How can a small helical protein grip a surface that mixes aromatic and greasy side chains with positive charges? Nonpolar groups need snug cover, while charged ones need water or a polar partner. This site on a bacterial YdhG-like domain-containing protein poses that problem to a 70-residue minibinder. None of the binders here has been made or tested; their structures and binding outcomes are all computed.

Target: MRAADPDALVADHPARAEIDALRRLILAADPAIEEGVKWNAPSYRCGEWFATFHLRAKPGVQIILHRGAKVRPDGVAGIDDPKGLLQWLDPNRASVRFTTLVDIEAHAGAFQAILRQWLARL

Starting binder: DEVLDEISDELLFRILLYAGDIEKIRRYTRERYEELRREYLAAGEVTPEEMDAIWAEIERAIEAEERAAQ

Here is the predicted structure of the unmutated complex.
Amino acid sequence: MRAADPDALVADHPARAEIDALRRLILAADPAIEEGVKWNAPSYRCGEWFATFHLRAKPGVQIILHRGAKVRPDGVAGIDDPKGLLQWLDPNRASVRFTTLVDIEAHAGAFQAILRQWLARL
Amino acid sequence: DEVLDEISDELLFRILLYAGDIEKIRRYTRERYEELRREYLAAGEVTPEEMDAIWAEIERAIEAEERAAQ
Repeated sequence: MRAADPDALVADHPARAEIDALRRLILAADPAIEEGVKWNAPSYRCGEWFATFHLRAKPGVQIILHRGAKVRPDGVAGIDDPKGLLQWLDPNRASVRFTTLVDIEAHAGAFQAILRQWLARL
Repeated sequence: DEVLDEISDELLFRILLYAGDIEKIRRYTRERYEELRREYLAAGEVTPEEMDAIWAEIERAIEAEERAAQ
């Protein structure tokens, strides 16, 4: 496991600009969110880890929303996603993918609204 | 080494995908590791020692997930 800060992990990534924009949006969604490195990727926690970049995804930039390590039998319910940003992988994990800065900017508010709802269900 | 990092990242991503379910983490991460080990050794891109070191790293990550699940 590489000991690195998030900047080192993304320094040479082809989608660096998109990743940096998303990192800022995640941190701006709530002041309690902390950035770190877990699973060799930029990851975010608010008491529990809940969002992680999948830096090797292609195409675009992928973020996995999740609920950390605890057993979660009931799944996440009641997320309002009117723009359809979430692709559900299982009841506790969803994927969000963006391709360009324009795409990210167009959906910034909707993405942050999803993050706040997700945080309420950690 | 970029090849070793690719393998580690793939396995750590598997742990993330099944976080909260230690049985699936252990089962699917081991299965994926064995697949990658066979493929990369056959391709001559890694050594058995490099793959053993990767598994040691991954096993520590699985143990950390198990402790976090308590």

The starting binder is the first running best, and each mutant is built on the running best of the moment.

## Mutant 1

Binder I15, in helix 1, rests on target W39, and the backbone of loop residue A19 hydrogen-bonds to target R93. If we change I to Y at position 15 and A to F at position 19, do we lose predicted affinity?

Result: Yes, predicted affinity falls sharply, and both mutations are dropped. No reliable complex emerges. The added rings may fit poorly here, but neither can be blamed alone.

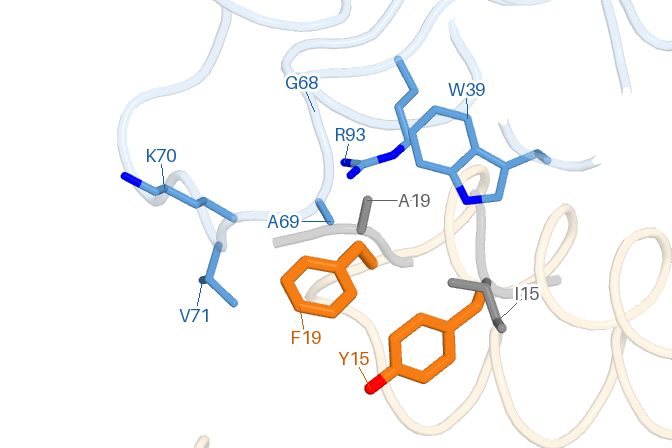
I to Y at position 15 and A to F at position 19 near target W39 and R93, with old side chains gray, new ones orange and target residues blue. Only one of the repeated predictions is pictured each time, with dashes for its possible hydrogen bonds; the description keeps to bonds found in a majority of the models.

## Mutant 2

Binder G20, in the loop, shares a backbone hydrogen bond with target A69. The binder's own A69, in helix 3, grazes target A69 and K70. Is a mutant with G to P at position 20 and A to S at position 69 predicted to bind worse than the running best?

Result: No, it is predicted to bind better and becomes the running best. P20 trades the hydrogen bond for packing against target A69, K70 and V71, while S69 only brushes the target. Proline plausibly adds contact and stiffens the loop, though its effect is not isolated.

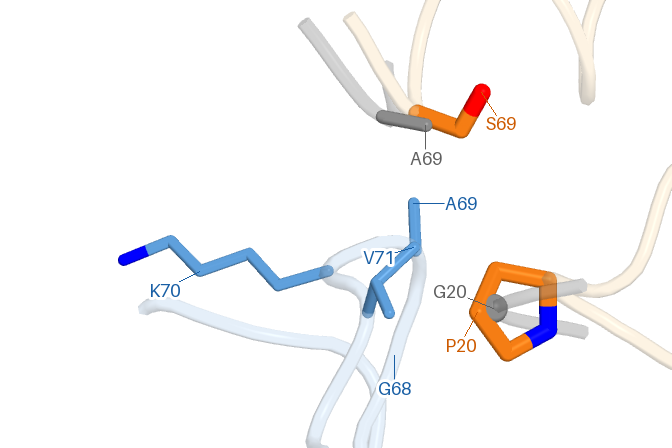
G to P at position 20 and A to S at position 69, with target A69, K70 and V71.

## Mutant 3

Binder D9, in helix 1, forms salt bridges with target R2 and R56 and a hydrogen bond with target N40. Binder E57, in helix 3, touches target M1. Do D to W at position 9 and E to I at position 57 make a better predicted binder?

Result: No, a far poorer one is predicted, with no dependable placement on the target. Losing the acid between two arginines is a likely cause, although position 57 may contribute.

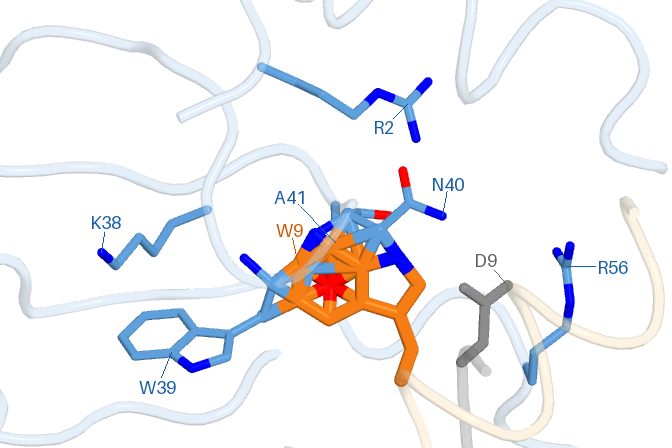
D to W at position 9, with target R2, N40 and R56.

## Mutant 4

Binder F13, in helix 1, lies against target H54 and I64, while S69 skims target A69. With F to H at position 13 and S to L at position 69, would modelled binding be weaker or stronger?

Result: Much weaker, the prediction says, and the binding geometry is uncertain. Histidine may be too polar to replace the phenyl ring, though the two mutations cannot be separated.

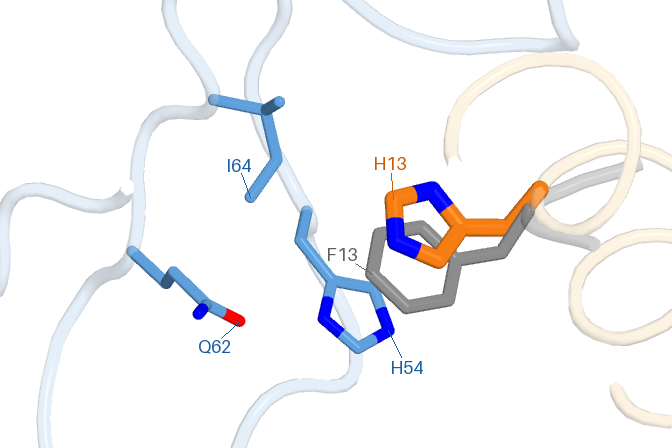
F to H at position 13, overlaid on the earlier design's pose, with target H54 and I64.

## Mutant 5

Binder L16, in helix 1, nestles among target W39, T52, I64 and H66, its backbone hydrogen-bonded to target R93. Does N in its place, L to N at position 16, gain or lose predicted affinity?

Result: It loses predicted affinity. N16 keeps target W39 and I64 and adds a hydrogen bond to R93, but lets go of T52 and H66. Binder A19 and E65 also gain contacts with target W39. These gains apparently cannot repay the loss of leucine's nonpolar fit.

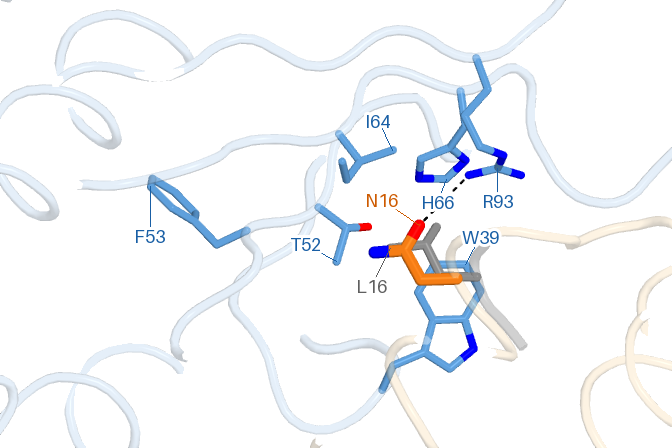
L to N at position 16, with target W39, T52, I64, H66 and R93.

## Mutant 6

Binder F13 covers target H54 and I64, and E57 meets target M1. Is it true that F to N at position 13 with E to D at position 57 would impair predicted recognition?

Result: True, predicted recognition is badly impaired, leaving no trustworthy pose. A small amide probably cannot cover the surface that the ring does, though the shorter acid could also matter.

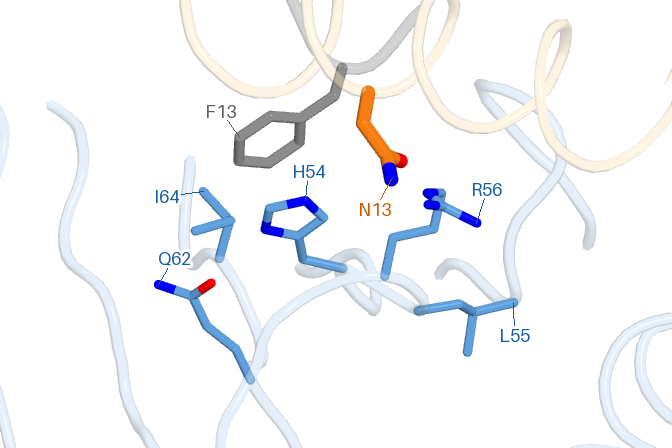
F to N at position 13, with target H54, Q62 and I64.

## Mutant 7

Binder E6, in helix 1, leans on target R56, and L16 fills the space among target W39, T52, I64 and H66. If we change E to Q at position 6 and L to W at position 16, do we lose computed affinity?

Result: Yes, computed affinity drops steeply, and the binder finds no convincing position. Tryptophan may overfill leucine's space, and removing a charge beside target R56 may add to the cost.

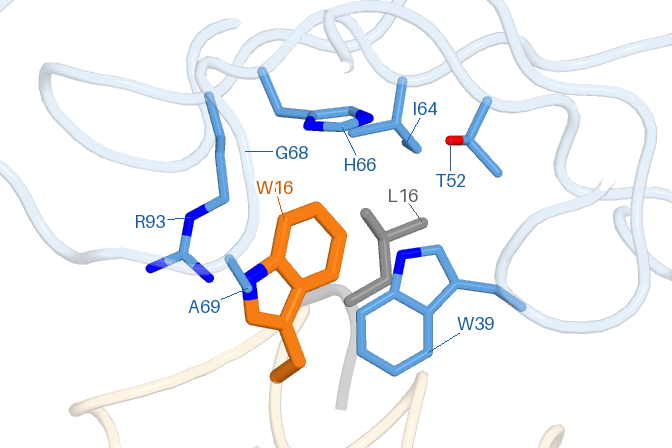
L to W at position 16, with target W39, T52, I64 and H66.

## Mutant 8

Binder D5, in helix 1, makes a salt bridge with target R2, and F13 contacts target H54 and I64. Is a mutant with D to Q at position 5 and F to I at position 13 expected to bind worse than the running best?

Result: Yes, far worse binding is expected, with no reliable contacts to inspect. Being nonpolar may not suffice at position 13, but the lost charge is another possible explanation.

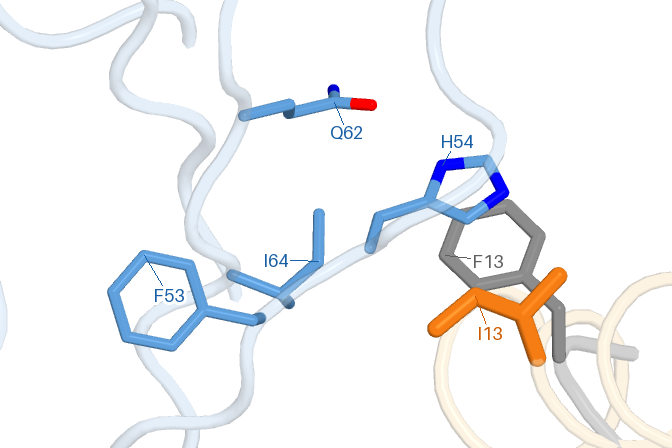
F to I at position 13, with target H54 and I64.

## Mutant 9

Binder D9 engages target R2, N40 and R56, while E57 sits against target M1. Do D to N at position 9 and E to F at position 57 give a better predicted binder than the running best?

Result: No, it is predicted to be much poorer, and its placement is unclear. Asparagine keeps aspartate's size without its charge, which suggests that the charge matters, although F57 may share the blame.

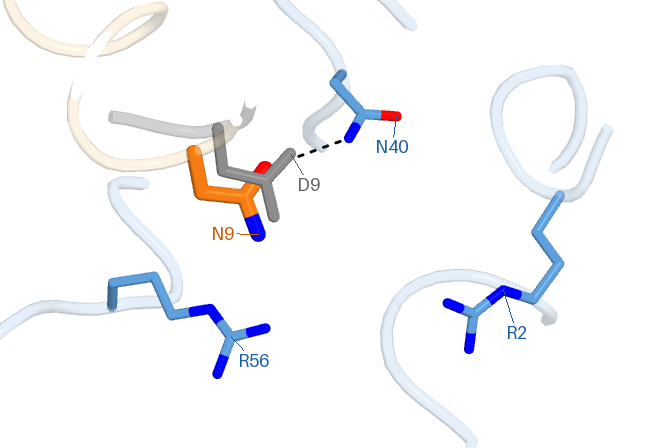
D to N at position 9, with target R2, N40 and R56.

## Mutant 10

Binder E2 and D9, both in helix 1, form salt bridges with target R56, and D9 also reaches target R2 and N40. Would E to T at position 2 and D to S at position 9 make modelled binding weaker or stronger?

Result: Weaker, by prediction. T2 makes no lasting contact, and S9 keeps only the hydrogen bond to target N40. Binder E57 gains a salt bridge with target R2, but binder D5 and E65 lose packing against target R2 and W39, respectively. The missing charge pairs probably explain the decline.

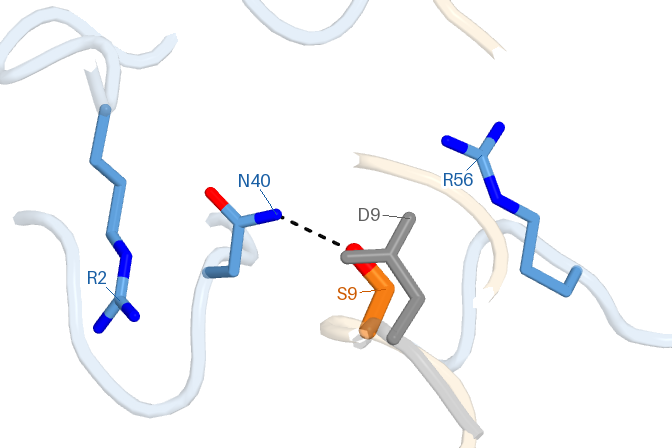
D to S at position 9, with target R2, N40 and R56.

## Mutant 11

Binder L16 touches target W39, T52, I64 and H66, and the backbones of L16 and A19 both bond to target R93. With L to F at position 16 and A to P at position 19, is predicted affinity gained or lost?

Result: A great deal of predicted affinity is lost, and no credible complex appears. Phenylalanine may crowd the site, or proline may bend the loop away from target R93.

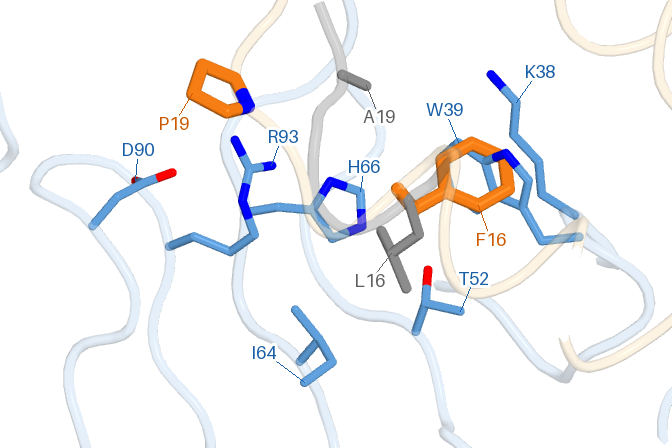
L to F at position 16 and A to P at position 19, overlaid on the earlier design's pose, with target W39, I64 and R93.

## Mutant 12

Binder E6 rests against target R56, and E57 against target M1. Changing E to N at position 6 and E to I at position 57 would impair modelled recognition: true?

Result: True, modelled recognition suffers greatly. N6 touches and hydrogen-bonds to target R56, but I57 has no stable partner and the binder shifts. Binder E2 and D5 lose their salt bridges to target R56 and R2. Removing two acids may unsettle the wider charge network.

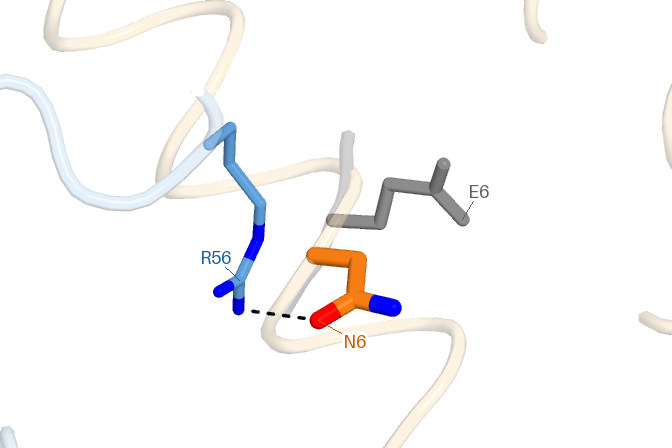
E to N at position 6, with target R56.

## Mutant 13

Binder L17, in helix 1, hydrogen-bonds through its backbone to target R93. If we change L to M at position 17, do we lose predicted affinity?

Result: No, we gain predicted affinity, and this becomes the running best. M17 keeps the backbone bond and settles against target I64, L89 and R93, although binder E65 slips off its packing with target W39. The flexible, unbranched chain probably reaches a patch that leucine misses.

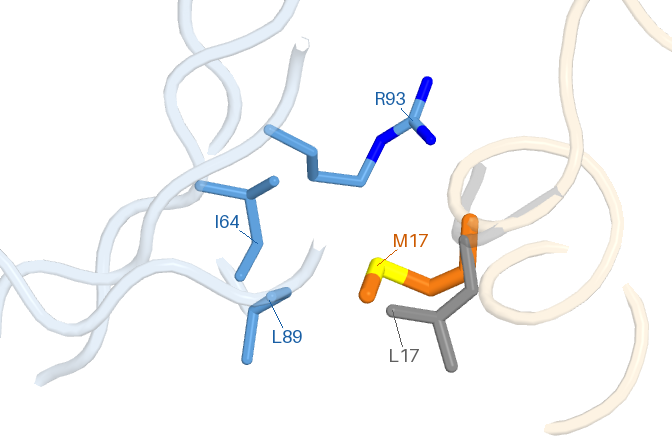
L to M at position 17, with target I64, L89 and R93.

## Mutant 14

Binder L12, in helix 1, lies on target W39 and N40, and A19 offers its backbone to target R93. Is a mutant with L to Y at position 12 and A to R at position 19 predicted to bind worse?

Result: No, it is predicted to bind better, and both mutations are carried forward. Y12 keeps leucine's partners. R19 retains the backbone bond, lies along target W39, and hydrogen-bonds to target H66 and the G68 backbone. Binder S8 and E65 gain hydrogen bonds to target N40 and W39, while binder L16 loses its bond to target R93 and E65 its salt bridge to target K38. Arginine's long stem and polar tip seem well matched here, but tyrosine may also contribute.

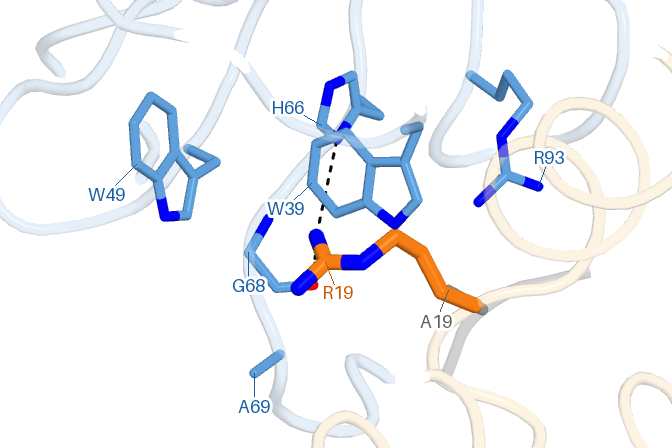
A to R at position 19, with target W39, H66, G68 and R93.

## Mutant 15

Binder E6 now both touches target R56 and forms a salt bridge with it. Does E to W at position 6 make a better predicted binder?

Result: No, the prediction is far poorer. W6 lies instead against target R2, V37 and N40. Binder E2 loses its salt bridge to target R56, and R19 its bond to target G68. Replacing the acid with a bulky ring seems to disturb even distant contacts.

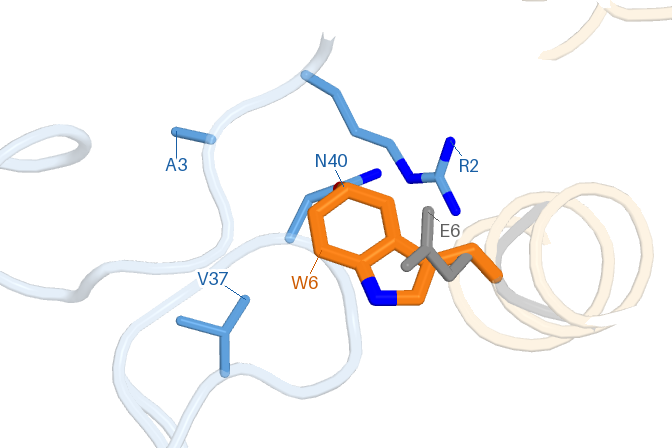
E to W at position 6, with the old binder overlaid on the new pose beside target R2, V37 and N40.

## Mutant 16

Binder E6 and D9 both pair with target R56, and D9 also hydrogen-bonds to target N40. Would E to N at position 6 and D to L at position 9 weaken or strengthen computed binding?

Result: Computed binding is much weaker, with no well-defined pose. Taking two negative partners from target R56 is the likely reason.

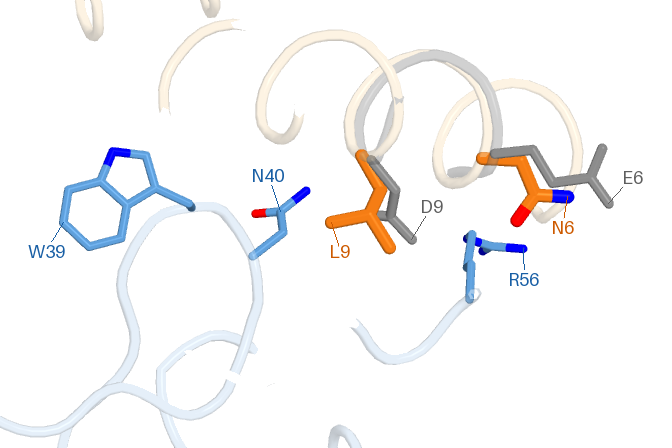
E to N at position 6 and D to L at position 9, overlaid on the earlier design's pose, with target N40 and R56.

## Mutant 17

Binder E63, in helix 3, has no consistent contact with the target. Does E to D at position 63 gain or lose predicted affinity?

Result: Neither; predicted affinity is about the same, and the running best stays. D63 also has no regular partner, which probably explains the tolerance. Binder D5 gains a salt bridge to target R2 without evident benefit.

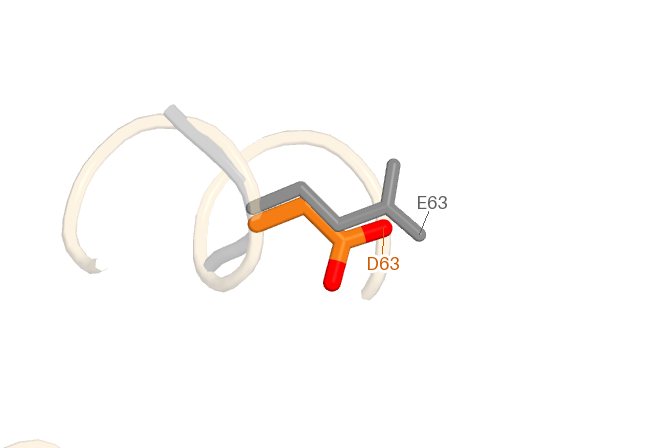
E to D at position 63, with no target residue near enough to draw.

## What does this target want from a binder?

The overall best is mutant 14, which carries Y12, M17, R19, P20 and S69. It is predicted to bind far better than the start, with a confidently modelled interface.

Final binder: DEVLDEISDELYFRILMYRPDIEKIRRYTRERYEELRREYLAAGEVTPEEMDAIWAEIERAIEAEERASQ

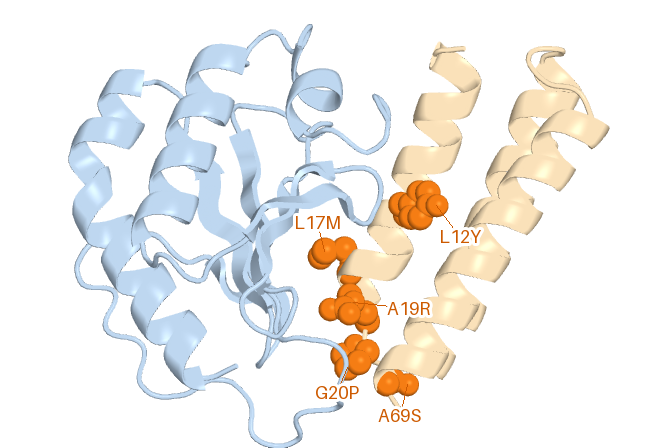
The final complex, with the target pale blue, the binder pale orange and side chains that differ from the start as orange spheres.

The predictions favor a first helix that begins acidic and turns nonpolar. Binder E2, E6 and D9 surround target R56, while S8 and D9 hydrogen-bond to target N40. Further along, binder Y12 and I15 cover target W39, helped by E65 from helix 3. A phenyl ring at position 13 and leucine at 16 suit the surface around target I64, and flexible methionine at 17 extends the contact to target L89. In the loop, the favored design has arginine at 19 for packing and hydrogen bonds and proline at 20 against target A69 to V71, though each arrives with a second mutation.

The predictions argue against removing the acids facing target R56, replacing F13, or making position 16 polar or bulkier. The clearest warnings are tryptophan at 6 and asparagine at 16, each tried alone; the others rest on paired mutations.